Editing a nanobody against ribosomal protein bS6

The target is small ribosomal subunit protein bS6 from Bacillota, with this sequence: MRNYELLYIVKPTLDDEAREATLNKIKDIITSANGEVGEVDVWGSRKLAYPIQKFRDGVYTLVNFKADVDFPKELDRRLKIAEDVIRHVIVAQDEK

The starting nanobody, numbered sequentially along its chain, is: EVQLVESGGGLVQAGGSLRLSCVASGITIKNNLLAWYRQPPGNERDWVATIFGSFTDYADSVKGRFTVSRDNAKNTLYLQMNSLEPEDTATYYCWDLRVKIWGQGTLVTVSS

Predicted structure:
Amino acid sequence: MRNYELLYIVKPTLDDEAREATLNKIKDIITSANGEVGEVDVWGSRKLAYPIQKFRDGVYTLVNFKADVDFPKELDRRLKIAEDVIRHVIVAQDEK
Amino acid sequence: EVQLVESGGGLVQAGGSLRLSCVASGITIKNNLLAWYRQPPGNERDWVATIFGSFTDYADSVKGRFTVSRDNAKNTLYLQMNSLEPEDTATYYCWDLRVKIWGQGTLVTVSS
């Protein structure tokens, strides 16, 4: 099991209920693969006054989780087809 | 009080190298999304590079020449700039998206 971070962005027009549903779906994907969801840090709405390539206006959430080394590829695949997630990044944390 | 302070700018000849630093105080930059921007004289700020954990990304105009990195122990973001061209002349800024703050900028001038 390794520690990972997921930063994901949802459309800024989603209501609170839809945002919570998206977060819960992500948590379920992780736990269904025997992962462990850690701290969830909602950064909130960001409007980019200056463009950043591949990052957009939206609501940003950081999710810490533990999972097997093979799982982040599956999470990446699942998030690419999620309707309300417009961008995501998964990185491994330095454990040593 | 939260600050980002850029340094390392200066005058350099084309083909040369510089390393910029962005030192954070009042926040921890580990696991934040950080970016470098530049503002050429008389122009708008343009995105240069992004770092989030081990993820990095670059504008096409600097790809292969610039490297963004982070030293968490020093709470410092870096931009290594190689093969500098006159078109790289700008004030360089660091940006932390999580806390939505800018640094004050450091001037880089590349002479031909």

All structures and outcomes here come from computational prediction rather than laboratory measurement.

The first candidate changes the binder's Phe52, in CDR2, to Met, and predicted affinity falls. Phe52 lies against Leu7, Leu62, Val89 and Val91, a hydrophobic patch on the target's strands, whereas Met keeps only the contact with Leu7. A slender, flexible chain probably cannot cover the patch as a broad ring does. The starting design remains the baseline.

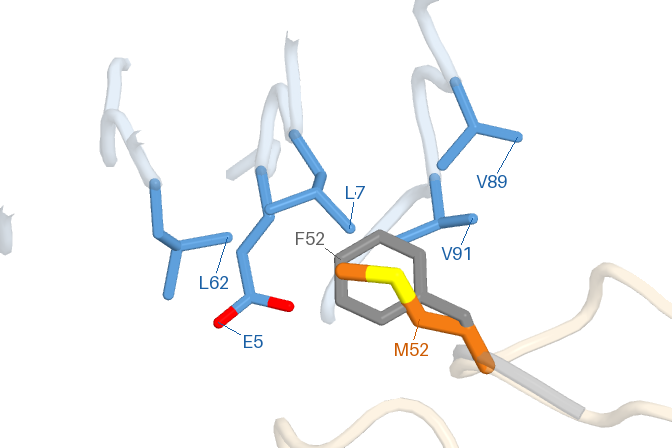
Phe52 to Met beside target Leu7, Leu62, Val89 and Val91, with the old side chain gray, the new one orange and target residues blue. Only one of the repeated predictions is pictured each time, with dashes for its possible hydrogen bonds; the text follows the consensus of the predictions, so the two can differ.

The next candidate combines Phe52 to Asp with Lys100 to Val in CDR3. It comes out far behind in the prediction. The complex has no reliable modelled arrangement, so new contacts cannot be read. A carboxylate on the hydrophobic patch is a plausible cause, but the binder also gives up Lys100, which rests against target Arg46, and the effects cannot be separated. Neither edit is kept.

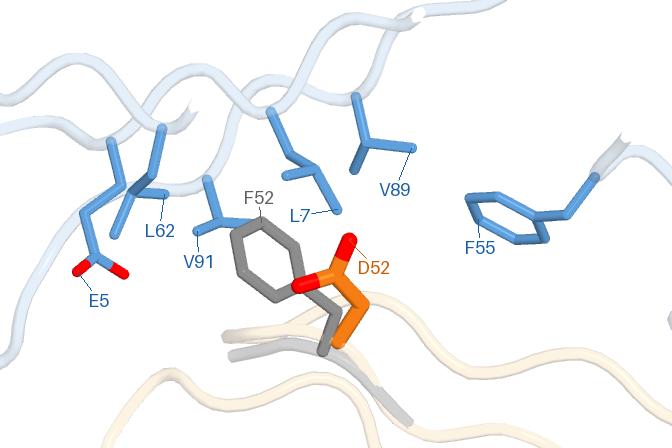
Phe52 to Asp, overlaid on the earlier design's pose, near target Leu7, Leu62, Val89 and Val91.

Changing the binder's Phe52 to Arg brings a large predicted loss. Again the nanobody cannot be placed with confidence. This edit stands alone, which suggests that the nonpolar surface under the ring is a poor place for a charged group, even on a long side chain. The baseline keeps Phe52.

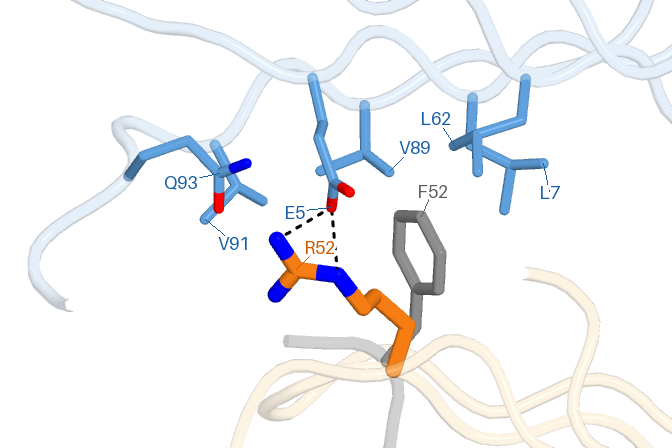
Phe52 to Arg near target Leu7, Leu62, Val89 and Val91.

With Leu33 to Phe, in the binder's CDR1, the candidate comes out behind in the prediction. Leu33 touches target Leu7, Trp43 and Phe55, and the ring retains these while adding target Ile52. The contacts do not explain the loss, though the rigid ring may fit the space less comfortably. Leu33 stays.

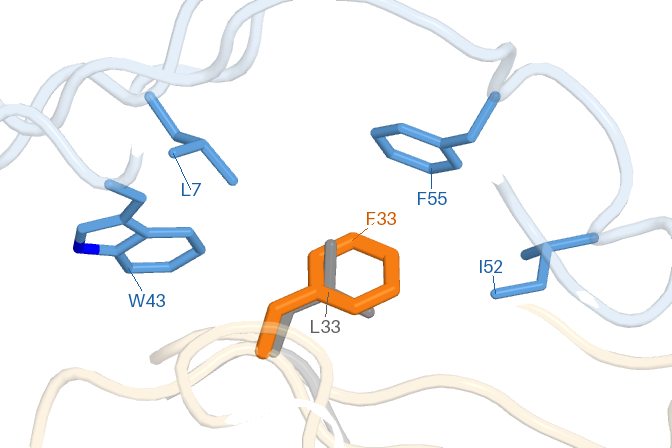
Leu33 to Phe among target Leu7, Trp43, Ile52 and Phe55.

Two CDR3 edits come next, Arg98 to Lys and Lys100 to Gln, and predicted affinity rises. The binder's Lys98 does what Arg did: it forms a salt bridge with target Asp41, lies against Trp43 and makes a backbone hydrogen bond to Arg46. The binder's Gln100 still rests on target Arg46, but no longer brings a positive charge close to it. Relief of that repulsion may help, although this pair alone cannot assign the credit.

The nanobody also shifts on the target. Its Trp47 gains contact with target Ala49 and Tyr50, and its Phe52 reaches target Glu5. Meanwhile its Leu33 leaves target Phe55, and its framework Tyr37 loses both packing and a hydrogen bond with target Tyr50. Both edits enter the baseline.

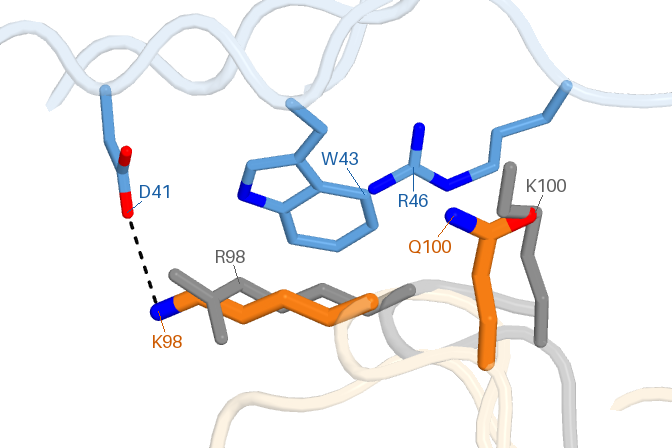
Arg98 to Lys and Lys100 to Gln beside target Asp41, Trp43 and Arg46.

For the binder's Leu33 to Gly, predicted affinity falls sharply. Leu covers target Leu7 and Trp43, while Gly only grazes Trp43. Elsewhere, binder Asp57 loses a salt bridge to target Arg87, and binder Leu97 loses its packing against target Trp43 and Arg46. Removing the side chain probably leaves a gap that unsettles the wider interface. The edit is dropped.

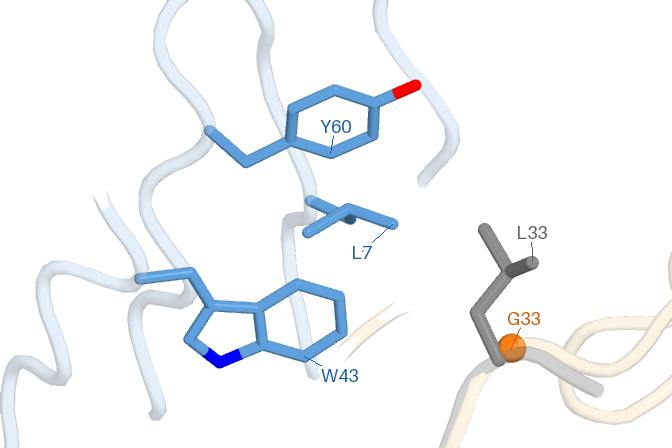
Leu33 to Gly near target Leu7, Trp43 and Tyr60.

Asn31 to Phe, in the binder's CDR1, leaves the prediction about level. Asn sits against target Glu5, whereas the ring merely brushes Glu5, Trp43 and Gln93, and binder Leu33 slips off target Leu7. This largely polar spot seems to accommodate a hydrophobic ring without rewarding it. The baseline is unchanged.

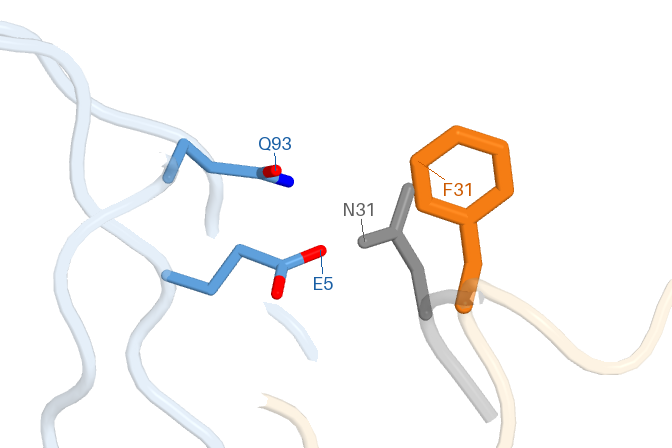
Asn31 to Phe near target Glu5 and Gln93.

A candidate pairing Asp57 to Asn in CDR2 with Leu97 to Gly in CDR3 shows a large predicted loss. The binder's Asn57 keeps the hydrogen bond to target Tyr50 but, being neutral, gives up the salt bridge to Arg87. Its Leu97 lies against target Trp43, Arg46 and Tyr60 and makes a backbone hydrogen bond to Arg46, all of which dwindles to a faint touch on Arg46 with Gly. Either edit could be responsible, and neither is kept.

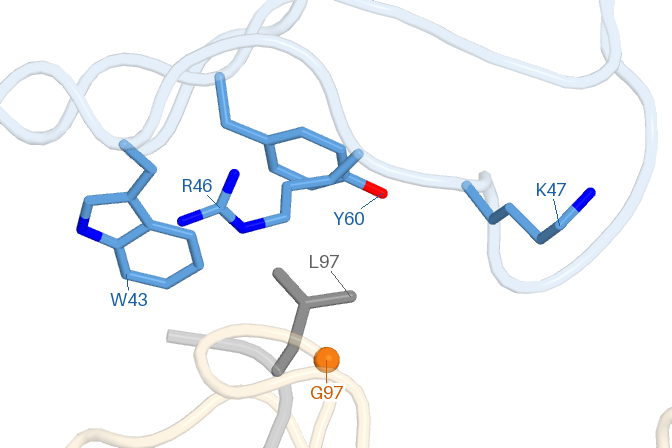
Leu97 to Gly near target Trp43, Arg46 and Tyr60.

Changing the binder's Phe55, in CDR2, to Ser puts the candidate far behind in the prediction. The ring rests on target Val89, but Ser hardly reaches Val89 or Val91. A small polar side chain likely leaves this part of the hydrophobic patch uncovered, so even a residue with one main partner can matter greatly. The binder keeps Phe55.

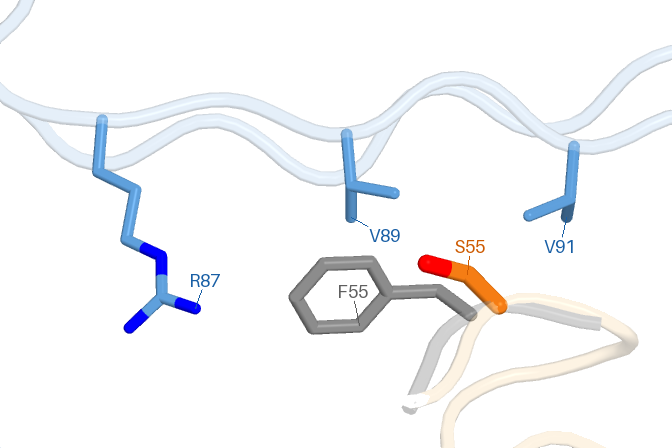
Binder Phe55 to Ser near target Arg87, Val89 and Val91.

When the binder's Leu97 to Gly is tried alone, predicted affinity falls steeply. The packing on target Trp43, Arg46 and Tyr60 disappears again, along with the backbone hydrogen bond, perhaps because Gly loosens the loop. Binder Leu33 picks up target Tyr60 and binder Tyr37 picks up target Ala49, while binder Phe52 loses target Leu62. This edit is enough for a large predicted loss, so the earlier pair says little about Asp57. Leu97 stays.

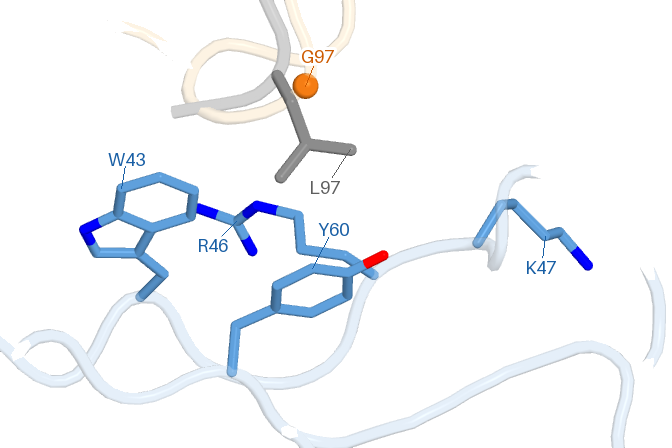
Leu97 to Gly as a single edit, near target Trp43, Arg46 and Tyr60.

Gly53 to Leu together with Phe55 to Trp, both in the binder's CDR2, gives a predicted loss. Where Gly scarcely meets target Val91, Leu lies against both Val91 and Glu5, and Trp adds target Arg87 to the Val89 contact. However, the binder's Phe52 loses target Glu5 and Val89. The added bulk may displace this well-placed neighbor, though neither edit can be singled out. Both are discarded.

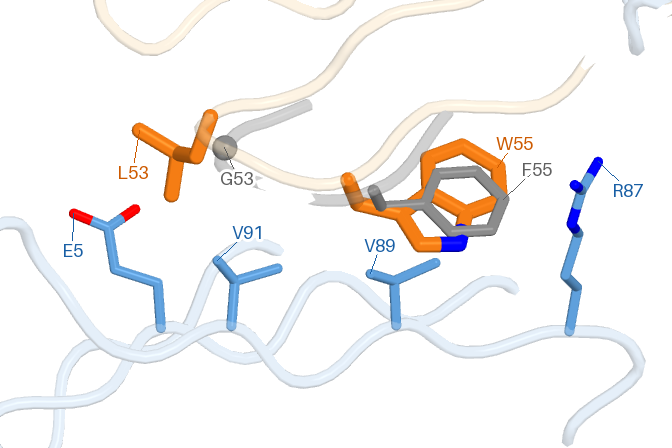
Binder Gly53 to Leu and Phe55 to Trp beside target Glu5, Arg87, Val89 and Val91.

With the binder's Asn31 changed to His, the candidate comes out ahead in the prediction. His keeps the packing against target Glu5 and adds a hydrogen bond to it. Its ring can donate a hydrogen bond, which Phe cannot, and it appears to place that donor better than the shorter Asn. His31 joins Lys98 and Gln100 in the baseline.

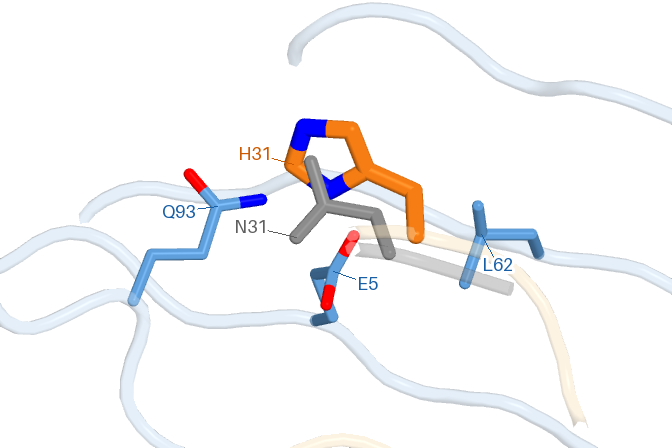
Asn31 to His near target Glu5, Leu62 and Gln93.

The binder's Phe52 to Asp, combined with Lys98 to Arg, produces a large predicted loss. No dependable pose emerges. Since Arg98 supports a bound arrangement in the starting design, suspicion falls on Asp52, which puts a negative charge by the hydrophobic patch and target Glu5. That remains an inference, and the baseline takes neither edit.

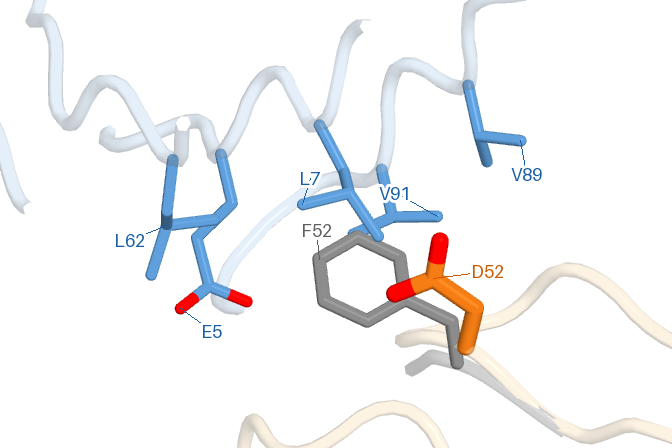
Phe52 to Asp, overlaid on the earlier design's pose, near target Glu5, Leu7, Leu62, Val89 and Val91.

Predicted affinity falls when the binder's His31 returns to Asn and its Lys98 to Arg. Asn loses the hydrogen bond and only skims target Glu5, while Arg repeats the contacts of Lys with target Asp41, Trp43 and Arg46. The result fits the benefit already seen for His31, but does not settle whether Lys or Arg is preferable. The baseline holds.

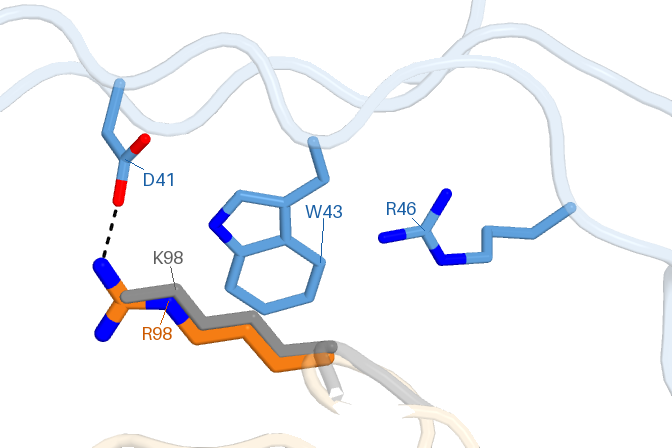
Lys98 to Arg beside target Asp41, Trp43 and Arg46.

A candidate with Phe52 to Leu and Leu97 to Ile comes out far behind in the prediction. The binder's Leu52 touches only target Leu7, giving up Glu5, Leu62, Val89 and Val91. Its Ile97 preserves the contacts with target Arg46 and Tyr60 but misses Trp43, and its Asp57 loses the hydrogen bond to target Tyr50. Both edits conserve hydrophobicity, so shape probably matters at one or both sites. Neither is carried forward.

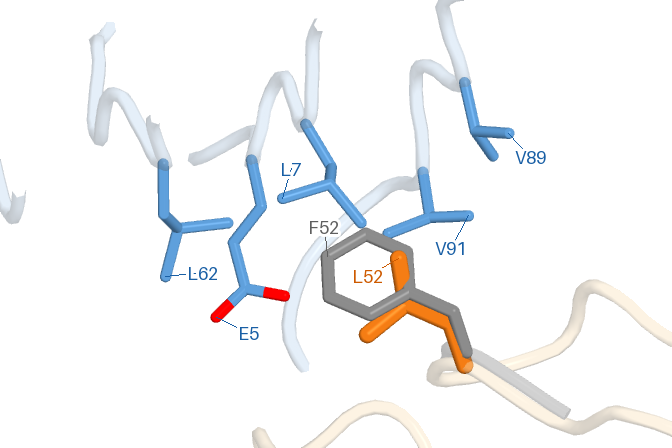
Phe52 to Leu near target Glu5, Leu7, Leu62, Val89 and Val91.

For the binder's Gln100 to Asp, the outcome is a predicted loss. An acid might seem a natural partner for target Arg46, yet Asp only rests against it, as Gln does, and forms no salt bridge. Binder Asp57 also loses its hydrogen bond to target Tyr50. The shorter side chain may be poorly placed to make use of its charge. Gln100 stays.

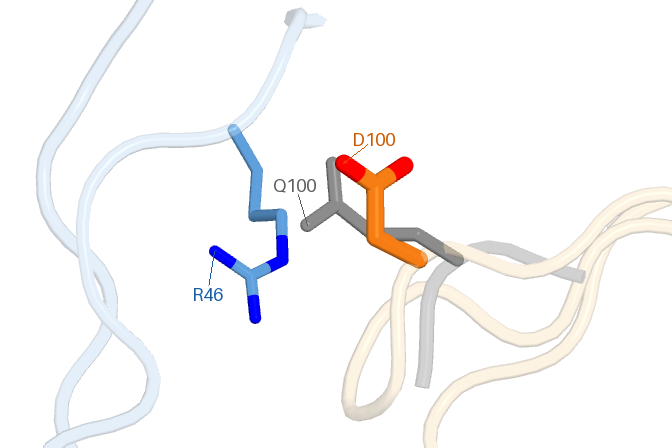
Gln100 to Asp beside target Arg46.

Returning the binder's Gln100 to Lys lowers predicted affinity. A positive charge again sits close to target Arg46, and the earlier shift reverses. Binder Leu33 regains target Phe55 and binder Tyr37 regains target Tyr50, while binder Trp47 leaves target Ala49 and Tyr50 and binder Phe52 leaves target Glu5. This single edit supports a benefit from Gln100 itself, probably through avoiding repulsion, and the baseline retains it.

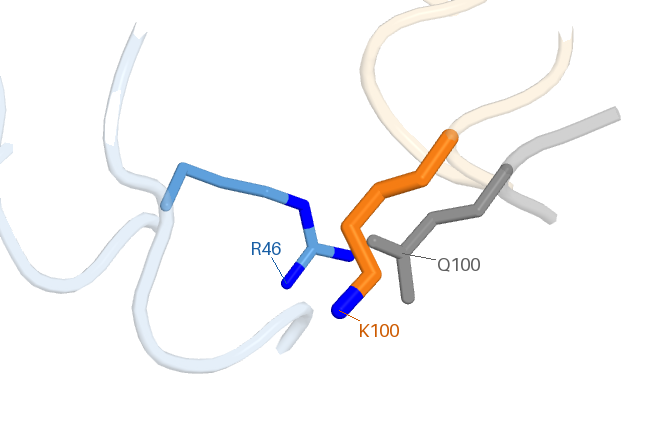
Gln100 to Lys beside target Arg46.

Combining the binder's Leu33 to Tyr and Phe55 to Trp makes predicted affinity fall sharply. Tyr touches target Leu7 and Trp43 just as Leu does, and Trp adds target Arg87 to Val89. These contacts do not account for the loss. Crowding is possible, given the earlier result with Phe33, but neither edit is tested alone. Both are dropped.

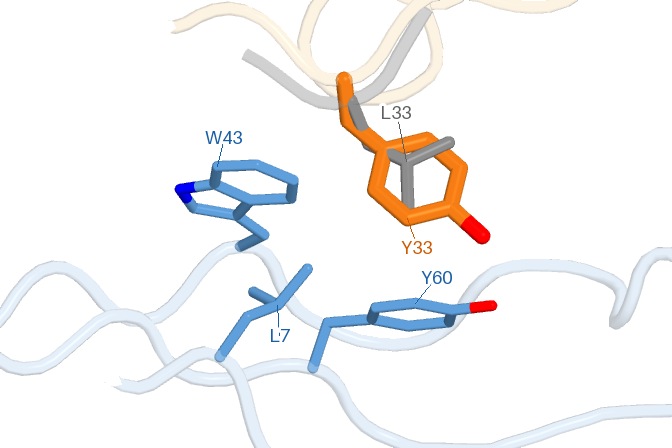
Leu33 to Tyr near target Leu7, Trp43 and Tyr60.

The best design overall carries Asn31 to His, Arg98 to Lys and Lys100 to Gln. It comes out far ahead of the start in the prediction, with a confidently modelled interface.

Its sequence is: EVQLVESGGGLVQAGGSLRLSCVASGITIKHNLLAWYRQPPGNERDWVATIFGSFTDYADSVKGRFTVSRDNAKNTLYLQMNSLEPEDTATYYCWDLKVQIWGQGTLVTVSS

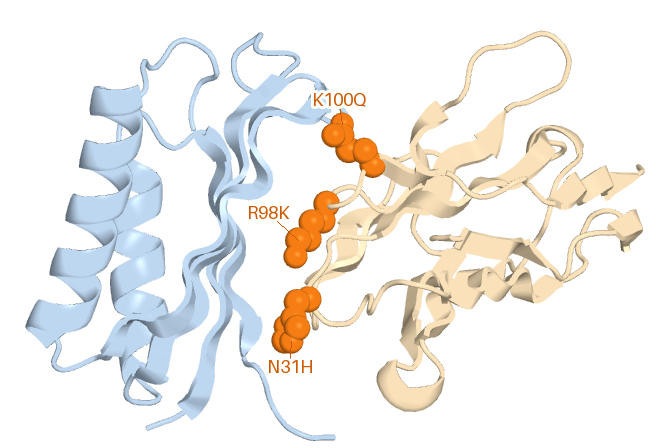
The whole final complex, with the target pale blue, the binder pale orange and side chains that differ from the start as orange spheres.

On this target, the predictions favor well-fitted hydrophobic side chains against the strands. Binder Phe52 covers target Leu7, Leu62, Val89 and Val91, and binder Phe55 covers target Val89. Binder Leu33 meets target Leu7 and Trp43, while binder Leu97 meets target Trp43, Arg46 and Tyr60. The predictions disfavor charged or smaller residues at position 52, Ser at 55, Gly at 33 or 97, and aromatic rings at 33. Extra bulk at 53 and 55 together also fares poorly.

Around this core, they favor His at binder position 31 to hydrogen bond with target Glu5, and neutral Gln at 100, rather than Lys or Asp, beside target Arg46. The best design also pairs a positive residue at 98 with target Asp41, holds target Tyr50 and Arg87 with Asp57, and sets framework Trp47 against target Ala49 and Tyr50, although no single edit tests the value of those contacts.